# Designing a minibinder against ribosomal protein uS5

A phenylalanine lies on one of the target's strands, in a site that also includes several isoleucines, a short stretch of helix and scattered charged side chains. The target is bacterial uS5, a protein of the small ribosomal subunit.

Target sequence: MAKAGEEFIEKIIQISRVTKVTKGGKKLRFAALVVVGDGKGKVGFGLGKAPEVPDAIRKAIDKAKKTMIQIPIVKGTIPHSIKVKFGASSLLLKPAPAGTGVIAGGTVRAVMDAAGITDIVTKAIGSTNPHNLIKATFRALSQIQGLDYVARKRGKEVDEILARVRA

Starting 79-residue binder: EKLKGMSKEEREQIIKNMKNFGKYYRRRYKNGELTPERAKELFLEYSEVFLREMKPYLTPEEIKKILEEIEKGLKELEQ

Predicted starting complex, target first:
Amino acid sequence: MAKAGEEFIEKIIQISRVTKVTKGGKKLRFAALVVVGDGKGKVGFGLGKAPEVPDAIRKAIDKAKKTMIQIPIVKGTIPHSIKVKFGASSLLLKPAPAGTGVIAGGTVRAVMDAAGITDIVTKAIGSTNPHNLIKATFRALSQIQGLDYVARKRGKEVDEILARVRA
Amino acid sequence: EKLKGMSKEEREQIIKNMKNFGKYYRRRYKNGELTPERAKELFLEYSEVFLREMKPYLTPEEIKKILEEIEKGLKELEQ
Repeated sequence: MAKAGEEFIEKIIQISRVTKVTKGGKKLRFAALVVVGDGKGKVGFGLGKAPEVPDAIRKAIDKAKKTMIQIPIVKGTIPHSIKVKFGASSLLLKPAPAGTGVIAGGTVRAVMDAAGITDIVTKAIGSTNPHNLIKATFRALSQIQGLDYVARKRGKEVDEILARVRA
Repeated sequence: EKLKGMSKEEREQIIKNMKNFGKYYRRRYKNGELTPERAKELFLEYSEVFLREMKPYLTPEEIKKILEEIEKGLKELEQ
């Protein structure tokens, strides 16, 4: 939930050359894959295409802002481990204590940074194509259950829930 | 093989993209969308990614021109 005047974190994952085939021949275009977040748990990604790279980036940012998810960040990390598969690849995310930092490849790291996750351990197994890897990352993050949500549902304090998860 | 798949006109377009990129982030800074510090950070991050992706298609002289445009863009953002 961004407020007026609040600065978003933007990370550019990839800028690619794209050939657009038309009846008039081939035209050079660019694709930009961008991650945008508020550093407070809200993060999205977008792919934009245009003849000019700045326009591709603007389109990608616009799309990212429209498709943001909210991640329940607890003490700079995620509440629990999660593993997802996408095609022949797997992505594992594990909580980490303060001071660990973000242990991730460039694509996953960009998502964590934009989301405001400061401590996490990640592992990508198999294909690391940036577009597929970012989709897997968002799939994993979307599946994380919030400890505050669980606590509200059960009427328990967050700290009690955390003690049970760590056991 | 370093020039494979990209015409001279396409390479010139790449260089032109770099020339205008500092202006894009300066406009975003002046419109209140970004702080000056954030605009500089984004420009550098973009420049690194763009150069890495385009470098295989460019001659050493063209790469030097892009580095010069990056320096110019940084100075414009520090103004």

All structures and outcomes here are computed predictions, not binding measurements. Each trial mutates the binder and is compared with the baseline, the best design so far.

## Trial 1: p.Leu42Arg

Leu42, in the binder's second helix, rests against target Glu10. What does a positive charge do here?

Result: Predicted binding is essentially unchanged. Arginine adds a salt bridge to target Glu10 and a hydrogen bond to the target's Phe8 backbone, while binder Asn20 bonds to target Glu52. The cost of shedding water may offset these polar gains.

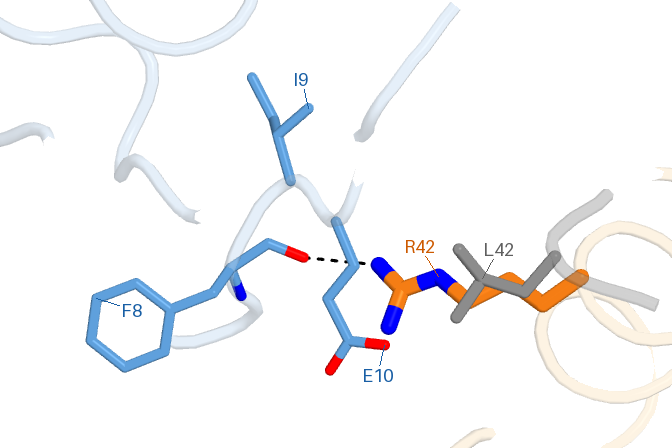
Position 42 in p.Leu42Arg, with the old side chain gray, the new one orange and target Phe8, Ile9 and Glu10 blue. Throughout, dashed lines are the polar contacts of just the one model drawn; some don't hold up in repeat predictions, and the text doesn't count them.

## Trial 2: p.Phe21Gln

Phe21, in the binder's first helix, contacts target Pro54. Can a polar side chain replace it?

Result: The variant performs about equally in silico. Glutamine still meets the proline, suggesting that the ring is dispensable.

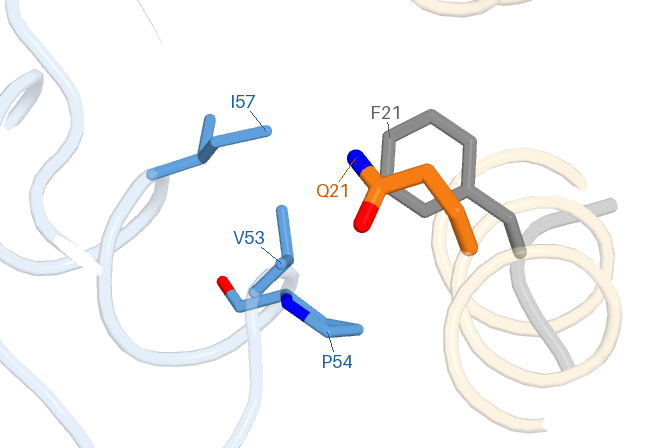
p.Phe21Gln beside target Val53, Pro54 and Ile57.

## Trial 3: p.Val49Phe

Binder Val49, in the second helix, lies against target Ile12, Gln14 and Ile15. Is there room for a ring?

Result: The modelled interaction holds steady. Phenylalanine keeps both isoleucines but loses Gln14. Elsewhere, binder Gln13 bonds to the target's Pro51 backbone and binder Tyr24 reaches target Ile57, so gains and losses may cancel.

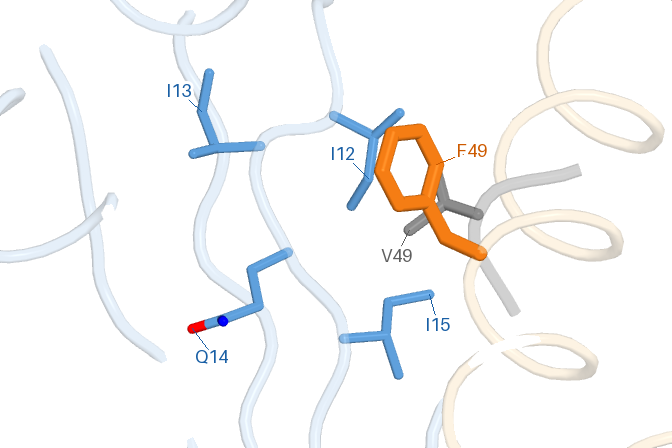
p.Val49Phe with target Ile12 through Ile15.

## Trial 4: p.Glu10Tyr/p.Val49Tyr

The binder's own Glu10, in its first helix, touches target Leu28, while Val49 covers target Ile12, Gln14 and Ile15. How do two tyrosines fare?

Result: The pair is predicted to impair binding severely, and no reliable pose emerges. Position 49 tolerates phenylalanine, so the added hydroxyl or the change at position 10 could be responsible.

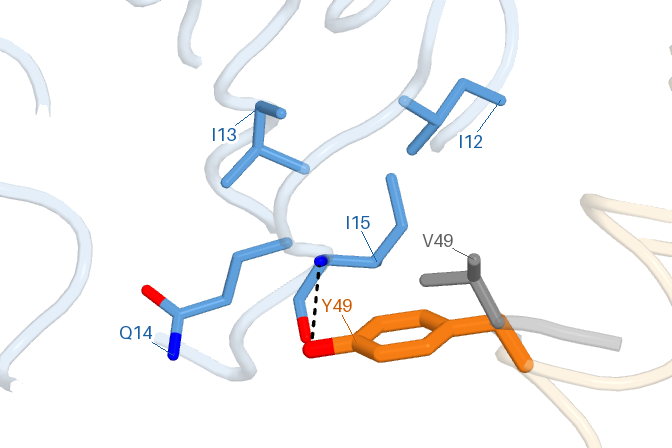
The p.Val49Tyr mutation with target Ile12 through Ile15.

## Trial 5: p.Leu42Ile

Does binder Leu42's contact with target Glu10 depend on side-chain shape?

Result: The modelled interaction gets weaker, and the binder's placement becomes uncertain. Unlike leucine and arginine, isoleucine branches next to the backbone, which may suit this helical position less well.

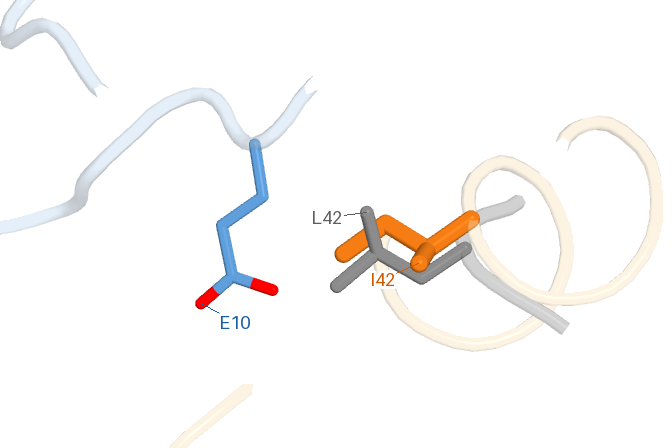
p.Leu42Ile near target Glu10.

## Trial 6: p.Glu33Lys/p.Arg38Leu

Binder Glu33, in a loop, has no stable target partner; Arg38, in the second helix, hydrogen-bonds to the target's Glu10 backbone. What follows when both change?

Result: The variant underperforms in silico, without a dependable pose. Leucine cannot make arginine's bond, but its effect cannot be separated from the loop's charge reversal.

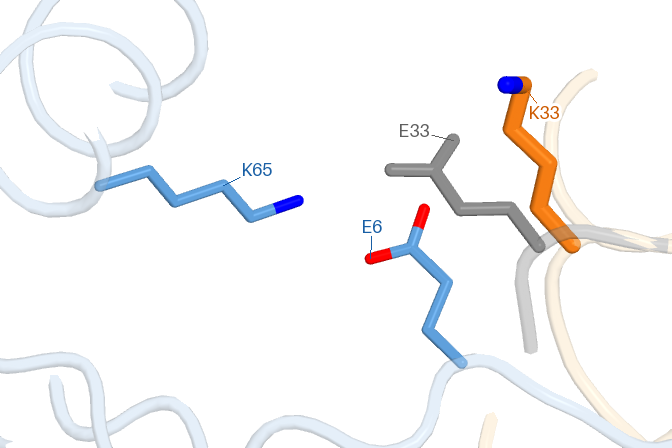
The p.Glu33Lys mutation with target Glu6 and Lys65.

## Trial 7: p.Asn17Phe

Binder Asn17, in the first helix, touches target Val53 and hydrogen-bonds to its backbone. Would an aromatic ring suit this spot?

Result: The mutation is predicted to diminish binding sharply. No convincing pose remains, plausibly because the bulky ring cannot supply the hydrogen bond.

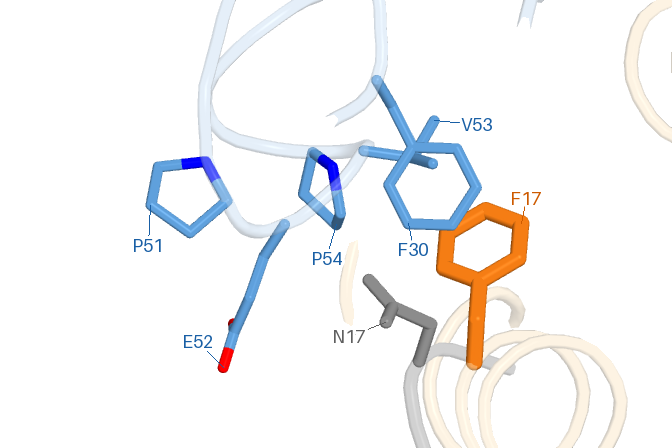
p.Asn17Phe among target Phe30, Glu52, Val53 and Pro54.

## Trial 8: p.Glu10Asn/p.Ile14Pro

In the binder's first helix, Glu10 meets target Leu28 and Ile14 grazes target Phe30. What do asparagine and proline do here?

Result: The modelled interaction gets much weaker, with no trustworthy pose. Proline may disrupt the helix, though neither mutation is tested alone.

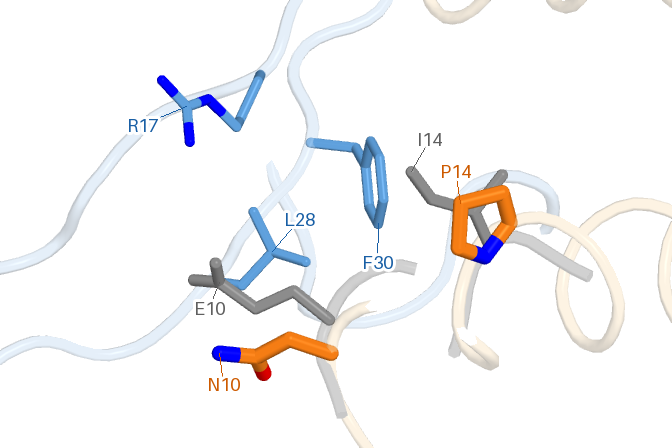
p.Glu10Asn/p.Ile14Pro laid onto the baseline's pose, with target Arg17, Leu28 and Phe30.

## Trial 9: p.Glu53Tyr

Binder Glu53, in the second helix, leans on target Ile15. How does tyrosine compare?

Result: It is predicted to impair binding. The pose is uncertain, so contacts offer no explanation.

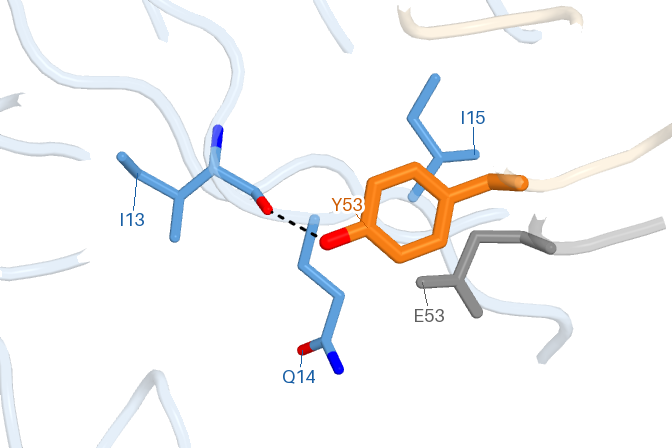
p.Glu53Tyr beside target Ile13, Gln14 and Ile15.

## Trial 10: p.Asn17Gln

Binder Asn17 meets target Val53 through both packing and a backbone hydrogen bond. What difference does one more methylene make?

Result: The mutation is predicted to boost binding greatly and enters the baseline. Glutamine keeps both interactions and also reaches target Phe30 and Glu52. Its length probably adds packing while preserving the amide that phenylalanine lacks.

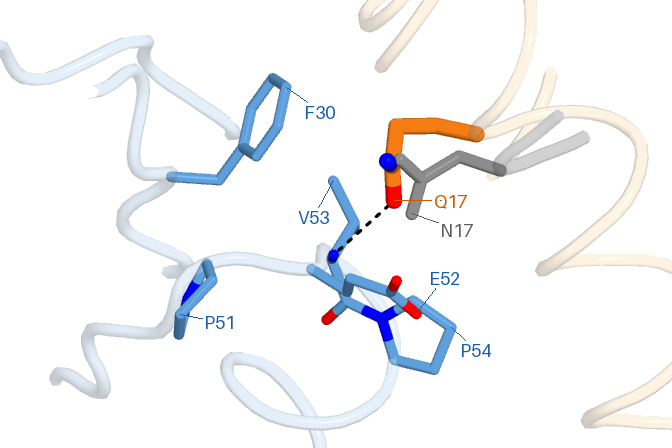
p.Asn17Gln among target Phe30, Glu52, Val53 and Pro54.

## Trial 11: p.Phe50Val

Binder Phe50, in the second helix, sits against target Ile15, Phe30 and Val53. Can a smaller hydrophobic residue serve?

Result: Valine underperforms badly in silico and yields no reliable pose. It is probably too short to span this nonpolar patch.

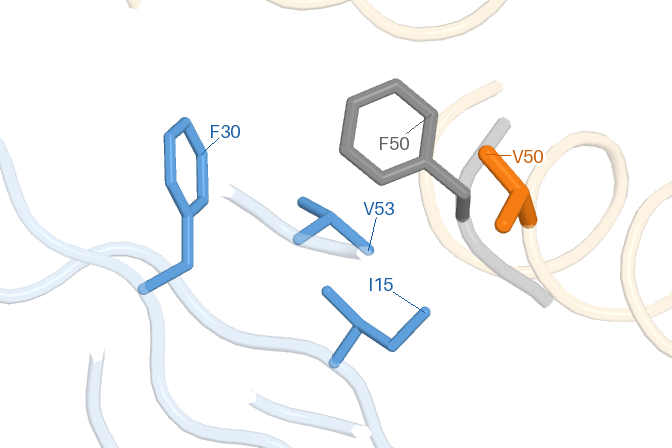
p.Phe50Val facing target Ile15, Phe30 and Val53.

## Trial 12: p.Arg28Lys/p.Tyr57Phe

Binder Arg28, in the first helix, forms a salt bridge with target Glu10; Tyr57, in the second, contacts target Arg17. How do two conservative mutations fare?

Result: The modelled interaction gets far weaker, and the pose is unresolved. Lysine's shorter reach, the missing hydroxyl or both might matter.

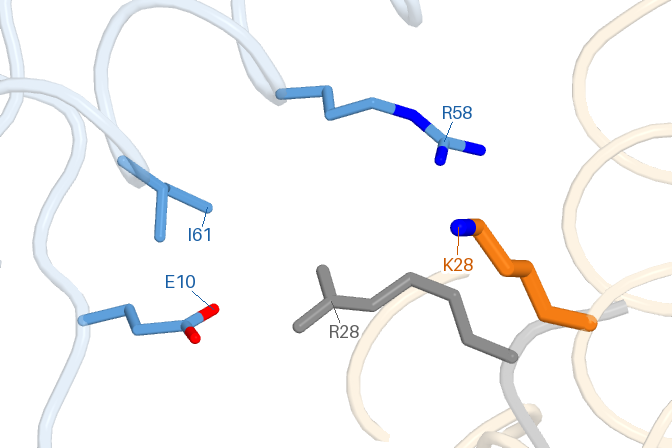
The p.Arg28Lys mutation with target Glu10, Arg58 and Ile61.

## Trial 13: p.Val49Ile

Binder Val49 touches target Ile12, Gln14 and Ile15. Does a slightly larger side chain matter?

Result: Predicted binding stays about level. Like phenylalanine, isoleucine retains the two target isoleucines and loses Gln14, suggesting that extra bulk buys nothing.

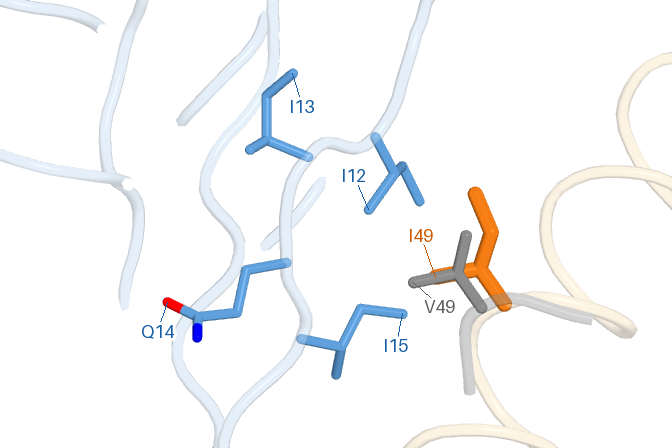
p.Val49Ile with target Ile12 through Ile15.

## Trial 14: p.Arg38Ile/p.Glu45Ser

In the baseline's second helix, Arg38 now only brushes target Glu7 through Glu10, and Glu45 rests on target Ile12. What happens without these two charges?

Result: The pair is predicted to improve binding, and both mutations are carried forward. Binder Ile38 has no stable target contact, and Ser45 scarcely reaches target Ile12. The contacts do not explain the gain, and neither mutation can be credited alone.

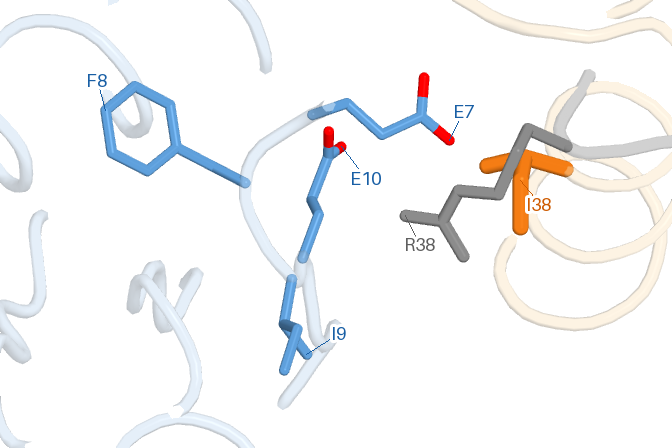
The p.Arg38Ile mutation near target Glu7 through Glu10.

## Trial 15: p.Phe50Leu

Binder Phe50 contacts target Ile15 and Phe30 in this baseline. Can leucine stand in for the ring?

Result: Leucine is predicted to diminish binding substantially. It keeps target Ile15 but misses Phe30, and binder Tyr24 loses target Ile57. As with valine, insufficient reach is the likely cause.

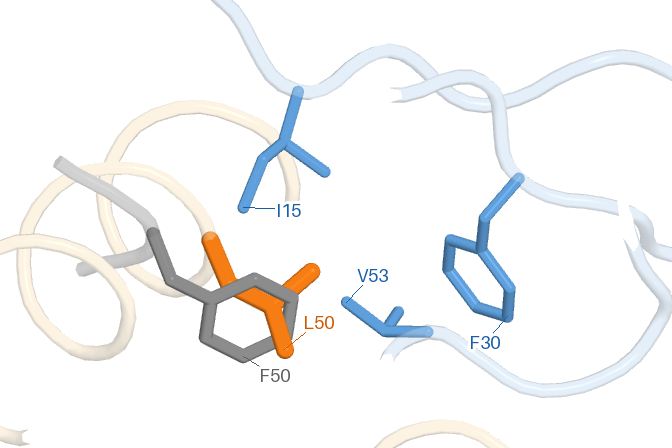
p.Phe50Leu facing target Ile15, Phe30 and Val53.

## Trial 16: p.Phe21Leu

Binder Phe21 now lies against target Val53 and Pro54. What does leucine do in its place?

Result: The variant outperforms the baseline in silico and replaces it. Leucine only skims target Val53, Pro54 and Ile57, while binder Tyr25 gains a hydrogen bond to target Glu10. A smaller nonpolar residue may let the helix settle better, although glutamine brought no gain on an earlier baseline.

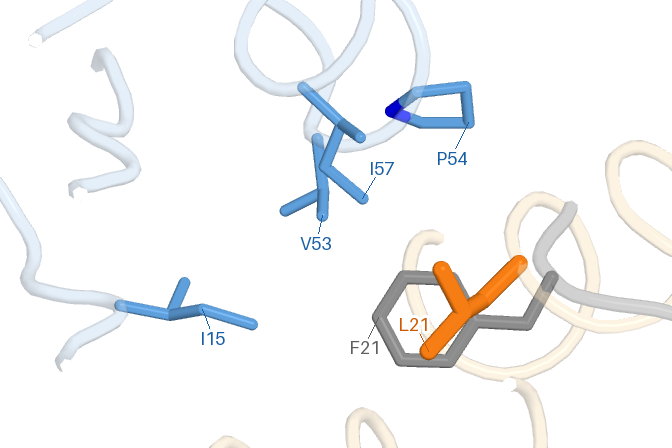
p.Phe21Leu with target Ile15, Val53, Pro54 and Ile57.

## Trial 17: p.Ser45Asp/p.Phe50Val

Binder Ser45 lightly touches target Ile12, while Phe50 spans target Ile15, Phe30 and Val53. How do aspartate and valine perform together?

Result: The modelled interaction gets weaker. Aspartate still only grazes target Ile12, and valine retains just Ile15. Binder Tyr46 picks up that same Ile15 as binder Glu53 loses it. Losing the ring is the likely cause, given the earlier trials at position 50.

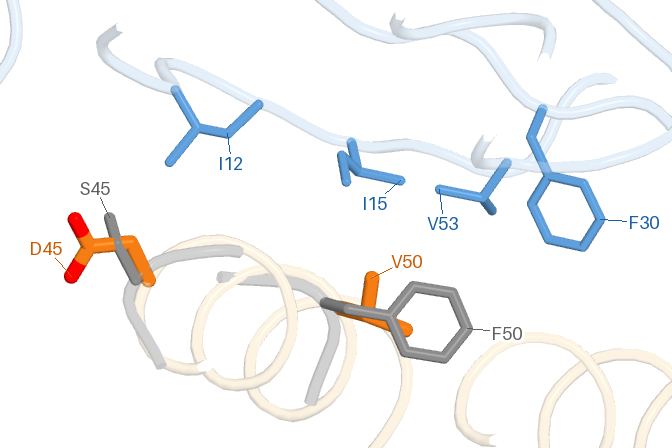
p.Ser45Asp/p.Phe50Val with target Ile12, Ile15, Phe30 and Val53.

## What this target wants from a binder

The best design, from trial 16, carries p.Asn17Gln/p.Phe21Leu/p.Arg38Ile/p.Glu45Ser. It far outperforms the starting binder in silico, with a confidently modelled interface.

Final sequence: EKLKGMSKEEREQIIKQMKNLGKYYRRRYKNGELTPEIAKELFLSYSEVFLREMKPYLTPEEIKKILEEIEKGLKELEQ

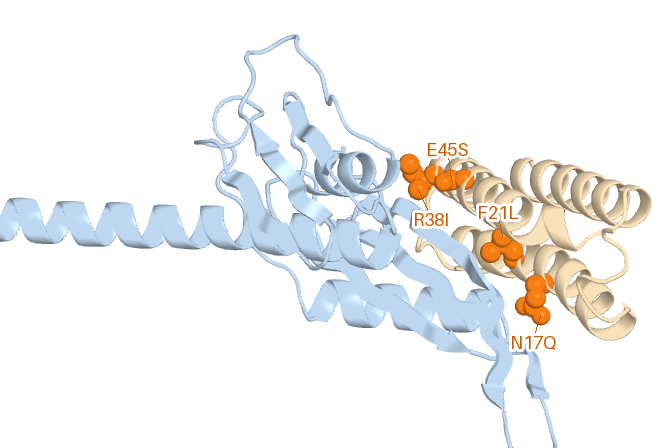
The final complex, with the target pale blue, the binder pale orange and side chains that differ from the start as orange spheres.

The predictions favor two anchors around target Phe30 and Val53: a glutamine at binder position 17, which packs while bonding to the backbone, and a phenylalanine at 50, which also covers target Ile15. Binder Tyr24 and Tyr46 extend the packing to target Ile57, and Met54 meets target Phe30 and Arg17. Target Glu10 takes a salt bridge from binder Arg28 and hydrogen bonds from Tyr25 and Tyr46.

Elsewhere on the binder, the predictions favor leucine at 21 and the Ile38 and Ser45 pair, and they accept valine, isoleucine or phenylalanine at 49. They disfavor shrinking Phe50, phenylalanine at 17, isoleucine at 42 and tyrosine at 53. Proline in the first helix and changes to Arg28 or Tyr57 also warrant caution, though that evidence comes only from paired mutations.